The target was a polymerase nucleotidyl transferase domain-containing protein from Bacillales, with this sequence: MEPEHIDFFIFGSYLYSVNPNDVDLIVIYDSHIYNGTNIFYECFKLINLIEETLGLPVDVTYLSIDEEIETQFVKIVEAKSINDIFNIGINHCK

The starting antibody Fv, numbered sequentially along each chain, was: VH: QVQLVQSGAEVKKPGASVKVSCKASGYNITDHGMHWVRQAPGQGLEWMGYILPRSGYAKYNEKFKGKATMTSDTSASTAYMELSSLRSDDTAVYYCARYDIEDNALSYWGQGTTVTVSS VL: DIVMTQSPSTLSASVGDRVTITCKASQSVYIFLAWYQQKPGKAPKLLISDATNLQSGVPSRFSGSGSGTEFTLTISSLQPDDFATYFCQQVVYKPLTFGQGTKLEIK

Structure prediction before any mutation:
């Protein structure tokens, strides 16, 4: 089962430093399907799994699709999709 | 079956240090975080922090930074917690506990290690 | 830090009684709350995860409810084996924090 209408990106020192101190994670969600509370429920296990797997604390920024369109945050911080980084589908994380 | 077996009780003088071990069996310790919890005599439970044995990363409750050092030896399937500069108020039972993401909880606990600090 | 406040601190009850213990969080912890049972000289034992999920091997007389800031552990018909201290714990914000405990004693 795929995590519908949720996209995950990583940016910051994890991608661009030899000695990262954390994982900066962006969660982009469709606000027609999710809100601030239920997106947290949907992602809580996955975020904890990323922390345990990578061995680093995870800092999460949640953005709706509309907020990402407005801010262009993914582009500005040069974030990369987690699927592109790990060559895996997010739907396999559950 | 998952089992966590801790080292035996310790009696220490103020200023000494102690290293408590927690040997895991029935699973690969790199698959789960290992948490440490203390319980002073007649008191409740207090979270001290955790170690992620895969990477060696440890996260501490600020109250215990500088007091506790958490490490692991993956080849021995053992987690460790060292307490330094012991004082009488460090007298407590110290537990290791495996965190299970499936449960969002501490699902398996060691039997506890009593550390007594007295002059 | 998230403060978890349990009530009552001590509860006296008889075998067969319905017992309710409450746990209040100083801010929302969503559903991510666990309940533990601890008997004297023993390690805590996980009873309930995610506020309502009964752990394997835990008797069905135990149940949990609640979300957000207020949670309840209920024992529908108290048995001799249930006299113990009970702790709630939130797992959302670090440091993870426990309630101060509720000691359930024989009346």

Every structure and binding change described here was predicted by a computational model, and none was observed in an experiment.

The first mutant combined heavy-chain Y57L + light-chain Y30I, and the modelled interface deteriorated sharply. In the starting design, heavy-chain Y57 in CDR-H2 had rested against target P57, while light-chain Y30 in CDR-L1 lay across target T37, F40 and Y41. The mutant could not be placed reliably on the target, and with both rings replaced at once, neither could be singled out.

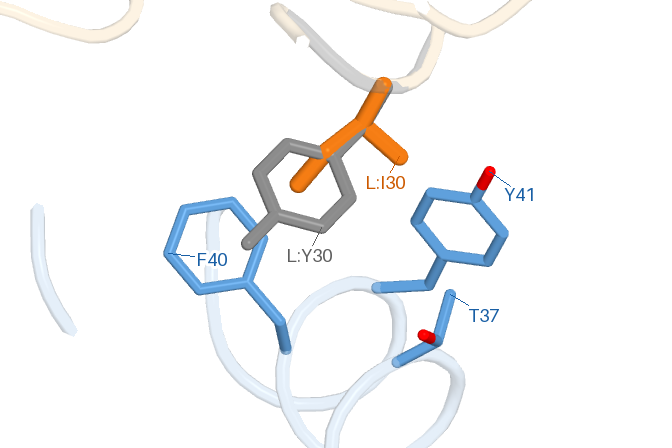
Light-chain Y30I, laid onto the earlier design's pose, with the old side chain in gray, the new one in orange, and target T37, F40 and Y41 in blue. The close-ups each come from a single predicted structure, whose polar contacts are dashed; the description keeps to bonds found in a majority of the models.

Heavy-chain I101R was disfavored by the calculation. This CDR-H3 isoleucine had nestled among K45, N48, L49 and E52 on a target helix. No dependable pose emerged for the arginine, but a long, positively charged side chain may have been hard to accommodate beside target K45 and L49.

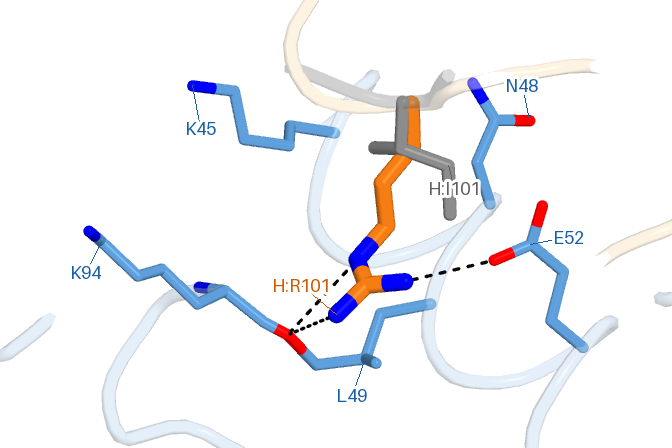
Heavy-chain I101R with target K45, N48, L49, E52 and K94.

On its own, light-chain Y30I was predicted to destabilize the complex severely, so this replacement needed no partner to cause a large loss. The tyrosine had touched target T37, F40 and Y41, whereas the isoleucine's contacts remained uncertain. A bulky aliphatic group may have been a poor match for that patch.

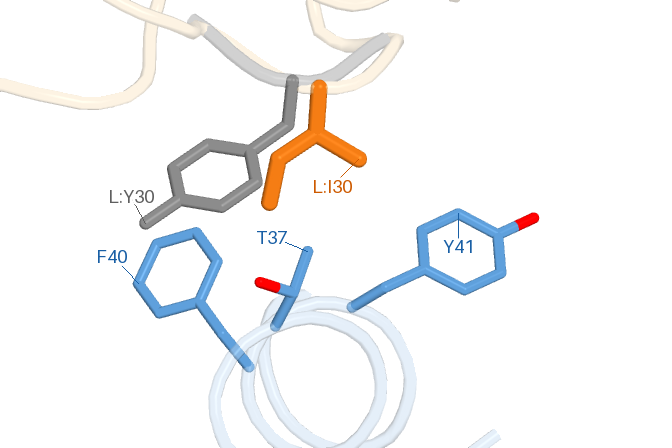
Light-chain Y30I beside target T37, F40 and Y41.

With heavy-chain L52Y + Y57L, the modelled interface deteriorated. Both positions lay in CDR-H2, where L52 had leaned on target E51 and G55, and Y57 had covered target P57. Swapping the leucine and the ring left no trustworthy binding geometry, and their separate effects could not be told apart.

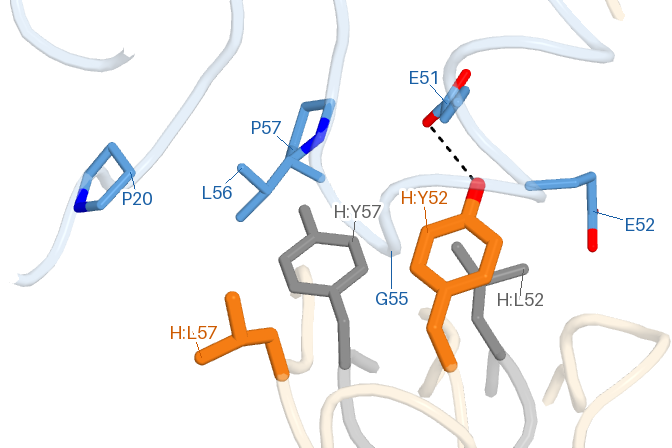
Heavy-chain L52Y + Y57L with target P20, E51, E52, G55, L56 and P57.

Heavy-chain Y57Q was also disfavored, leaving the starting design as the running best. Here too the mutant's placement was uncertain. Aromatic rings often stack well against proline, and a flexible, polar glutamine probably could not supply the flat face that tyrosine had offered target P57.

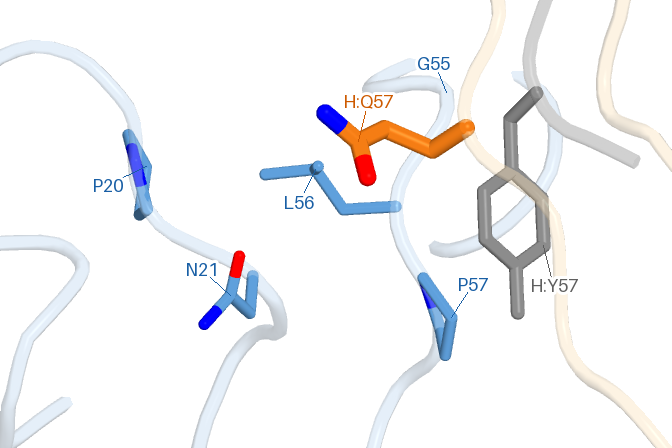
Heavy-chain Y57Q near target P20, N21, G55, L56 and P57.

Heavy-chain N104S, in CDR-H3, was predicted to stabilize the complex and became the running best. The asparagine had pressed against target F44, whereas the serine only grazed F44 and K45. Light-chain V91 now reached target F44, light-chain F32 traded target F40 for K45, and light-chain Y30 let go of target Y41. The smaller residue may have allowed the light chain to settle more comfortably against the helix.

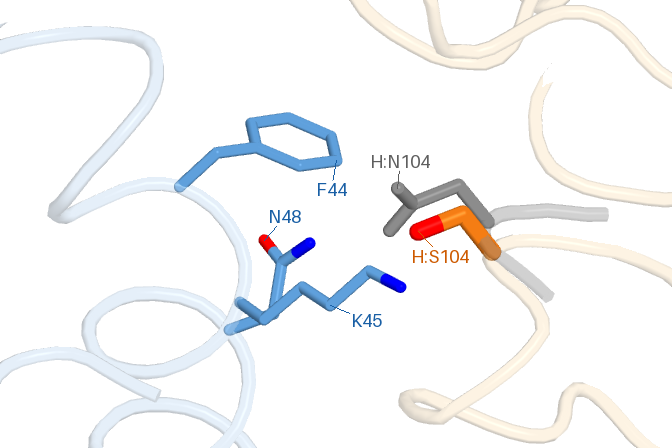
Heavy-chain N104S with target F44, K45 and N48.

Light-chain I31F left the modelled interface essentially unchanged and was not kept. Both side chains at this CDR-L1 position rested on target Y41, so the ring found no new partner. Elsewhere, heavy-chain L52 lost a contact with target E52.

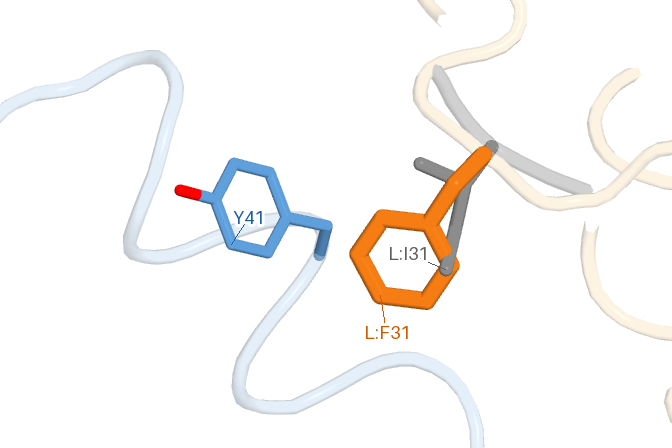
Light-chain I31F next to target Y41.

Light-chain Y30L was disfavored relative to the running best. The tyrosine had covered target T37 and F40, but the leucine lay against Y41 instead, and light-chain V91 came away from target F44. As with isoleucine, a sizeable, purely hydrocarbon side chain seemed ill suited to this position.

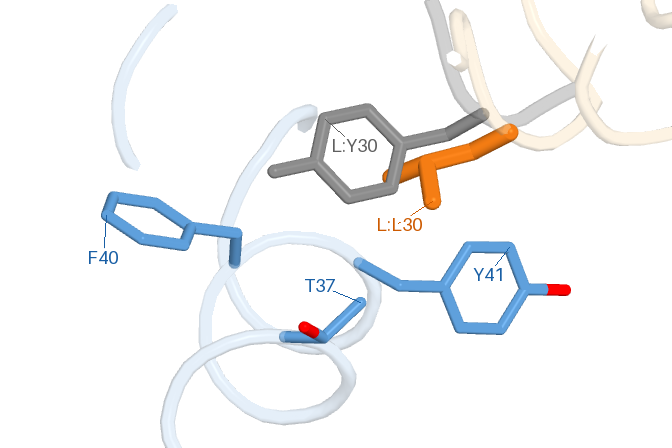
Light-chain Y30L with target T37, F40 and Y41.

Light-chain Y30T made little difference to the calculation, and the running best kept its tyrosine. Threonine gave up target T37 and F40 and merely brushed Y41. That suggested the ring was dispensable, provided its successor was small and polar.

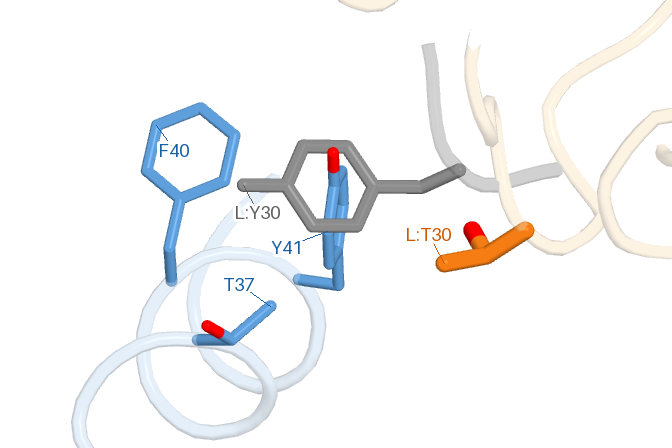
Light-chain Y30T with target T37, F40 and Y41.

Heavy-chain Y50K, in CDR-H2, was predicted neither to stabilize nor to destabilize the complex, and was set aside. A hydrogen bond to target E51 became a salt bridge with the same residue. The cost of stripping water from the charges may have offset their attraction.

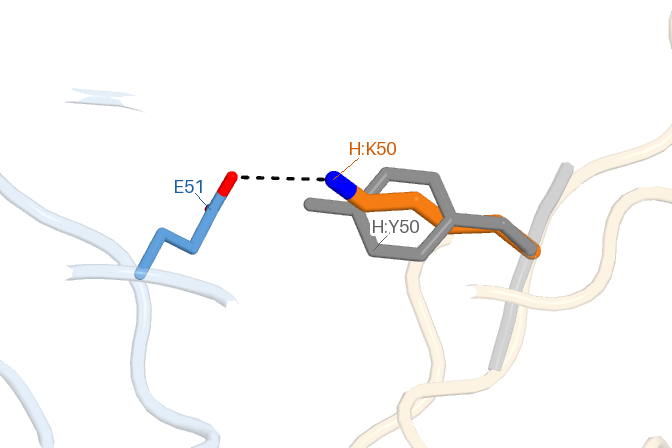
Heavy-chain Y50K and target E51.

For heavy-chain R54H + Y57D, the prediction was a less stable complex. In CDR-H2, R54 had hydrogen-bonded to the backbone of target T53, while histidine only skimmed E52 and T53. The aspartate lost target P57 and scarcely reached G55. Nearby, heavy-chain Y50 and L52 parted from target E51, and heavy-chain S55 lost its hydrogen bond to target G55. New contacts with target F40, Y41 and K45 apparently did not make up for this loosening of the loop, which could not be assigned to either replacement alone.

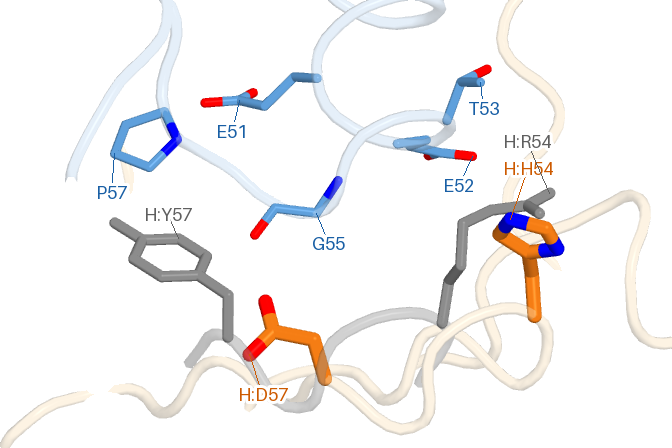
Heavy-chain R54H + Y57D with target E51, E52, T53, G55 and P57.

Light-chain V91L, in CDR-L3, came out about level in the calculation and was not carried forward. Though larger, leucine touched target F44 more lightly than valine had. Heavy-chain R54 and Y99 gained hydrogen bonds to the target's E52 backbone and N48, respectively, while light-chain F32 lost target K45, and these shifts may have cancelled.

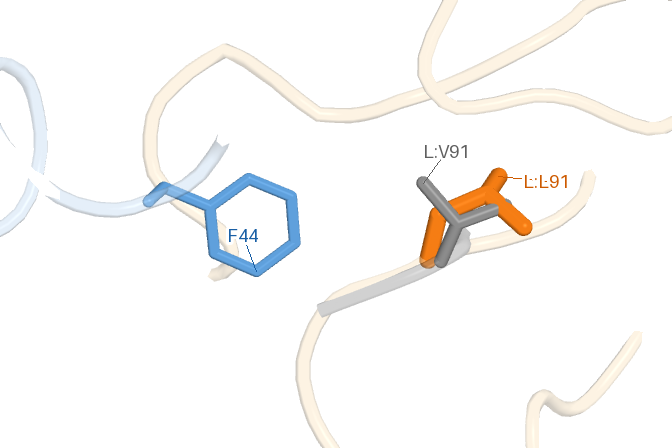
Light-chain V91L beside target F44.

With heavy-chain T30R + S55T, the modelled interface improved, and both replacements entered the running best. In CDR-H1, T30 had made no lasting contact, and arginine just reached target E52. In CDR-H2, threonine preserved the serine's packing and backbone hydrogen bond at target G55, while heavy-chain L52 lost target E52. Attraction to the glutamate or a firmer loop around the branched threonine might have helped, but neither replacement was tested alone.

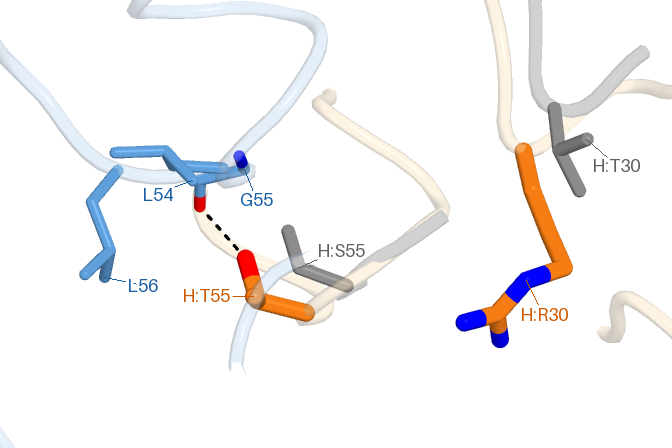
Heavy-chain T30R + S55T with target L54, G55 and L56.

Heavy-chain L52T was predicted to destabilize the complex. Leucine had spanned target E51, G55 and L56, whereas the shorter threonine met E52 and G55, and heavy-chain R54 lost its hydrogen bond to the target T53 backbone. Heavy-chain Y57 did reach target G55, and light-chain K94 formed a salt bridge with target E51. Even so, leucine's hydrophobic bulk seemed the better fit where the target helix gave way to a loop.

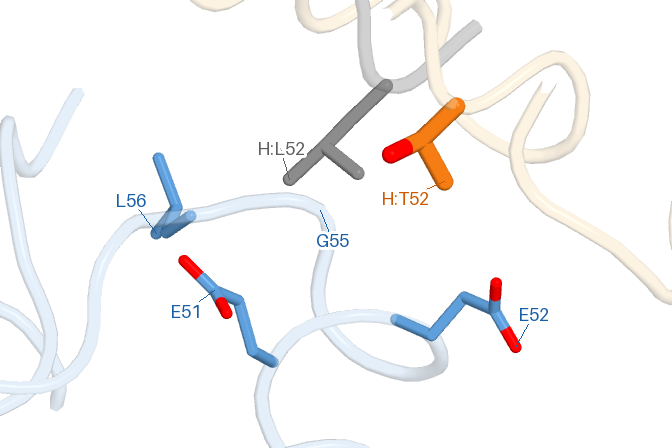
Heavy-chain L52T among target E51, E52, G55 and L56.

Heavy-chain I101Q was neither favored nor disfavored, so isoleucine stayed. Glutamine held on to target N48 and L49 but released K45 and E52, and light-chain V91 lost target F44. In possible compensation, heavy-chain Y99 and S104 hydrogen-bonded to target N48 and K45, respectively, and heavy-chain T55 met target L56.

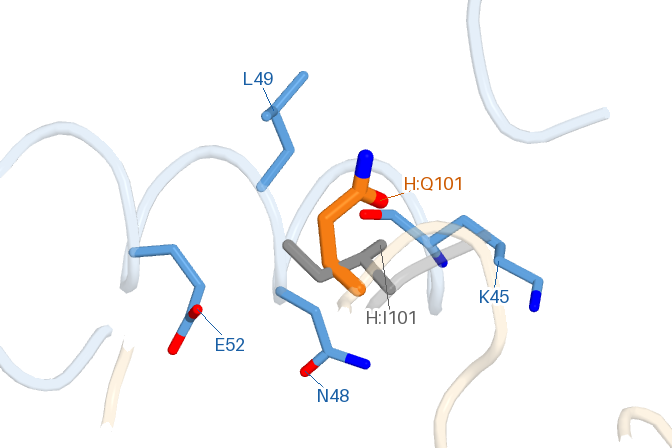
Heavy-chain I101Q with target K45, N48, L49 and E52.

Heavy-chain I101V was favored by the calculation and joined the running best. Valine, one carbon smaller, touched the same target residues as isoleucine: K45, N48, L49 and E52. The contacts therefore did not explain the gain, although a more compact side chain may have fitted with less strain.

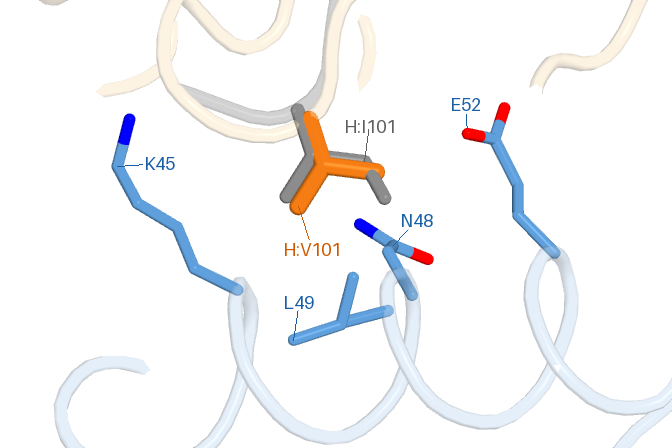
Heavy-chain I101V with target K45, N48, L49 and E52.

Light-chain Y30D improved the modelled interface and was carried forward. Tyrosine had contacted target T37, F40 and Y41, and aspartate kept only Y41. That target ring, however, gained a hydrogen bond with the backbone of light-chain S28 and a contact with light-chain V92. Farther away, heavy-chain Y99 bonded to target N48, and heavy-chain L52 lost target L56. A short polar residue may have let the light chain close around target Y41, though threonine's neutral result suggested that aspartate's charge or shape also mattered.

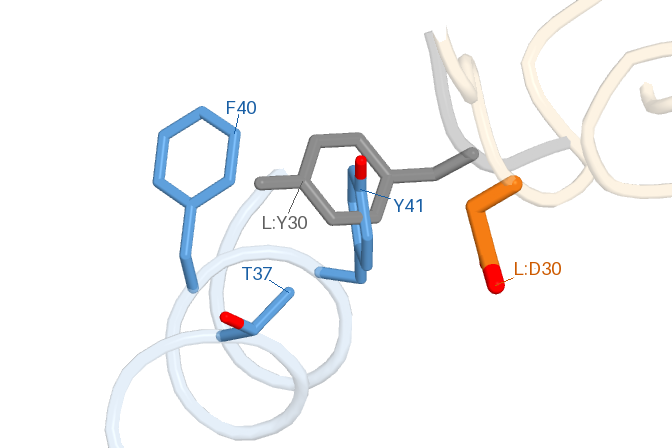
Light-chain Y30D with target T37, F40 and Y41.

After heavy-chain S104A, the predicted stability was much the same, and serine was retained. Both residues made only glancing contact with target F44 and K45, while heavy-chain Y99 added some packing against target N48. Small size, more than the hydroxyl, appeared to be what counted here.

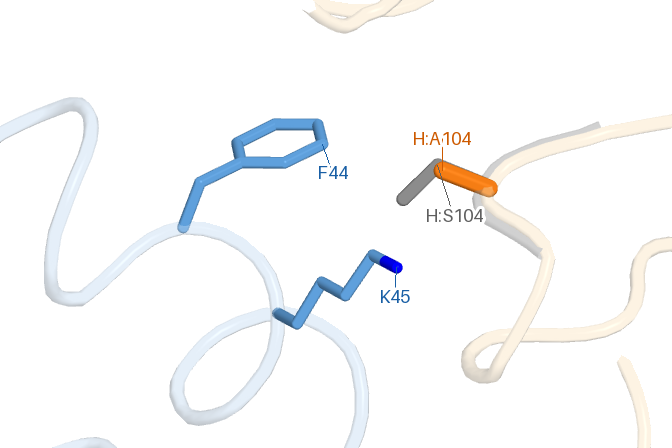
Heavy-chain S104A near target F44 and K45.

The best design overall carried heavy-chain T30R + S55T + I101V + N104S and light-chain Y30D. The calculation strongly favored it over the start and modelled its interface with confidence. Its sequence was: VH: QVQLVQSGAEVKKPGASVKVSCKASGYNIRDHGMHWVRQAPGQGLEWMGYILPRTGYAKYNEKFKGKATMTSDTSASTAYMELSSLRSDDTAVYYCARYDVEDSALSYWGQGTTVTVSS VL: DIVMTQSPSTLSASVGDRVTITCKASQSVDIFLAWYQQKPGKAPKLLISDATNLQSGVPSRFSGSGSGTEFTLTISSLQPDDFATYFCQQVVYKPLTFGQGTKLEIK

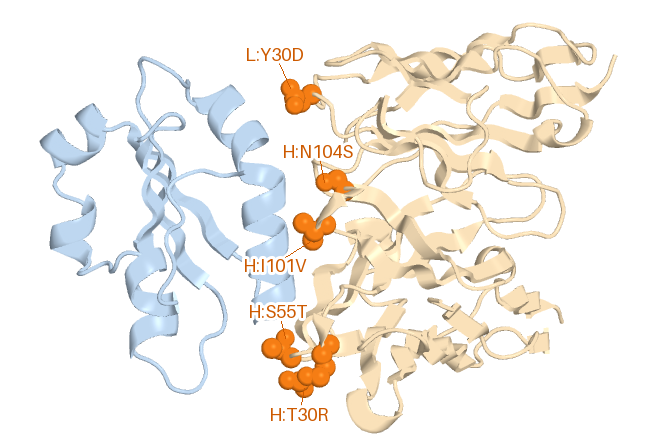
The whole final complex, with the target in pale blue, the antibody in pale orange, and the side chains that differ from the start as orange spheres.

Taken together, the predictions favored a binder that followed the target's helical surface from F40 into the loop at P57. At the aromatic end, light-chain F32, V92 and Y93 between them covered target F40, Y41 and F44, and light-chain D50 paired with target K45. Aspartate did best at light-chain position 30, and a small serine or alanine at heavy-chain position 104. Midway along, compact valine was preferred at heavy-chain position 101, amid hydrogen bonds from heavy-chain Y99 to target N48 and from the backbones of heavy-chain E102 and G33 to target K45 and E52.

At the loop end, the favored heavy chain offered tyrosine or lysine at position 50 for target E51, leucine at 52 for packing, R54 and T55 for bonding to the target backbone, and a ring at 57 over target P57. Heavy-chain R30 and T55 were supported only as a pair. The predictions argued against isoleucine or leucine at light-chain position 30 and, in the heavy chain, against arginine at 101, threonine at 52 and giving up the tyrosine at 57.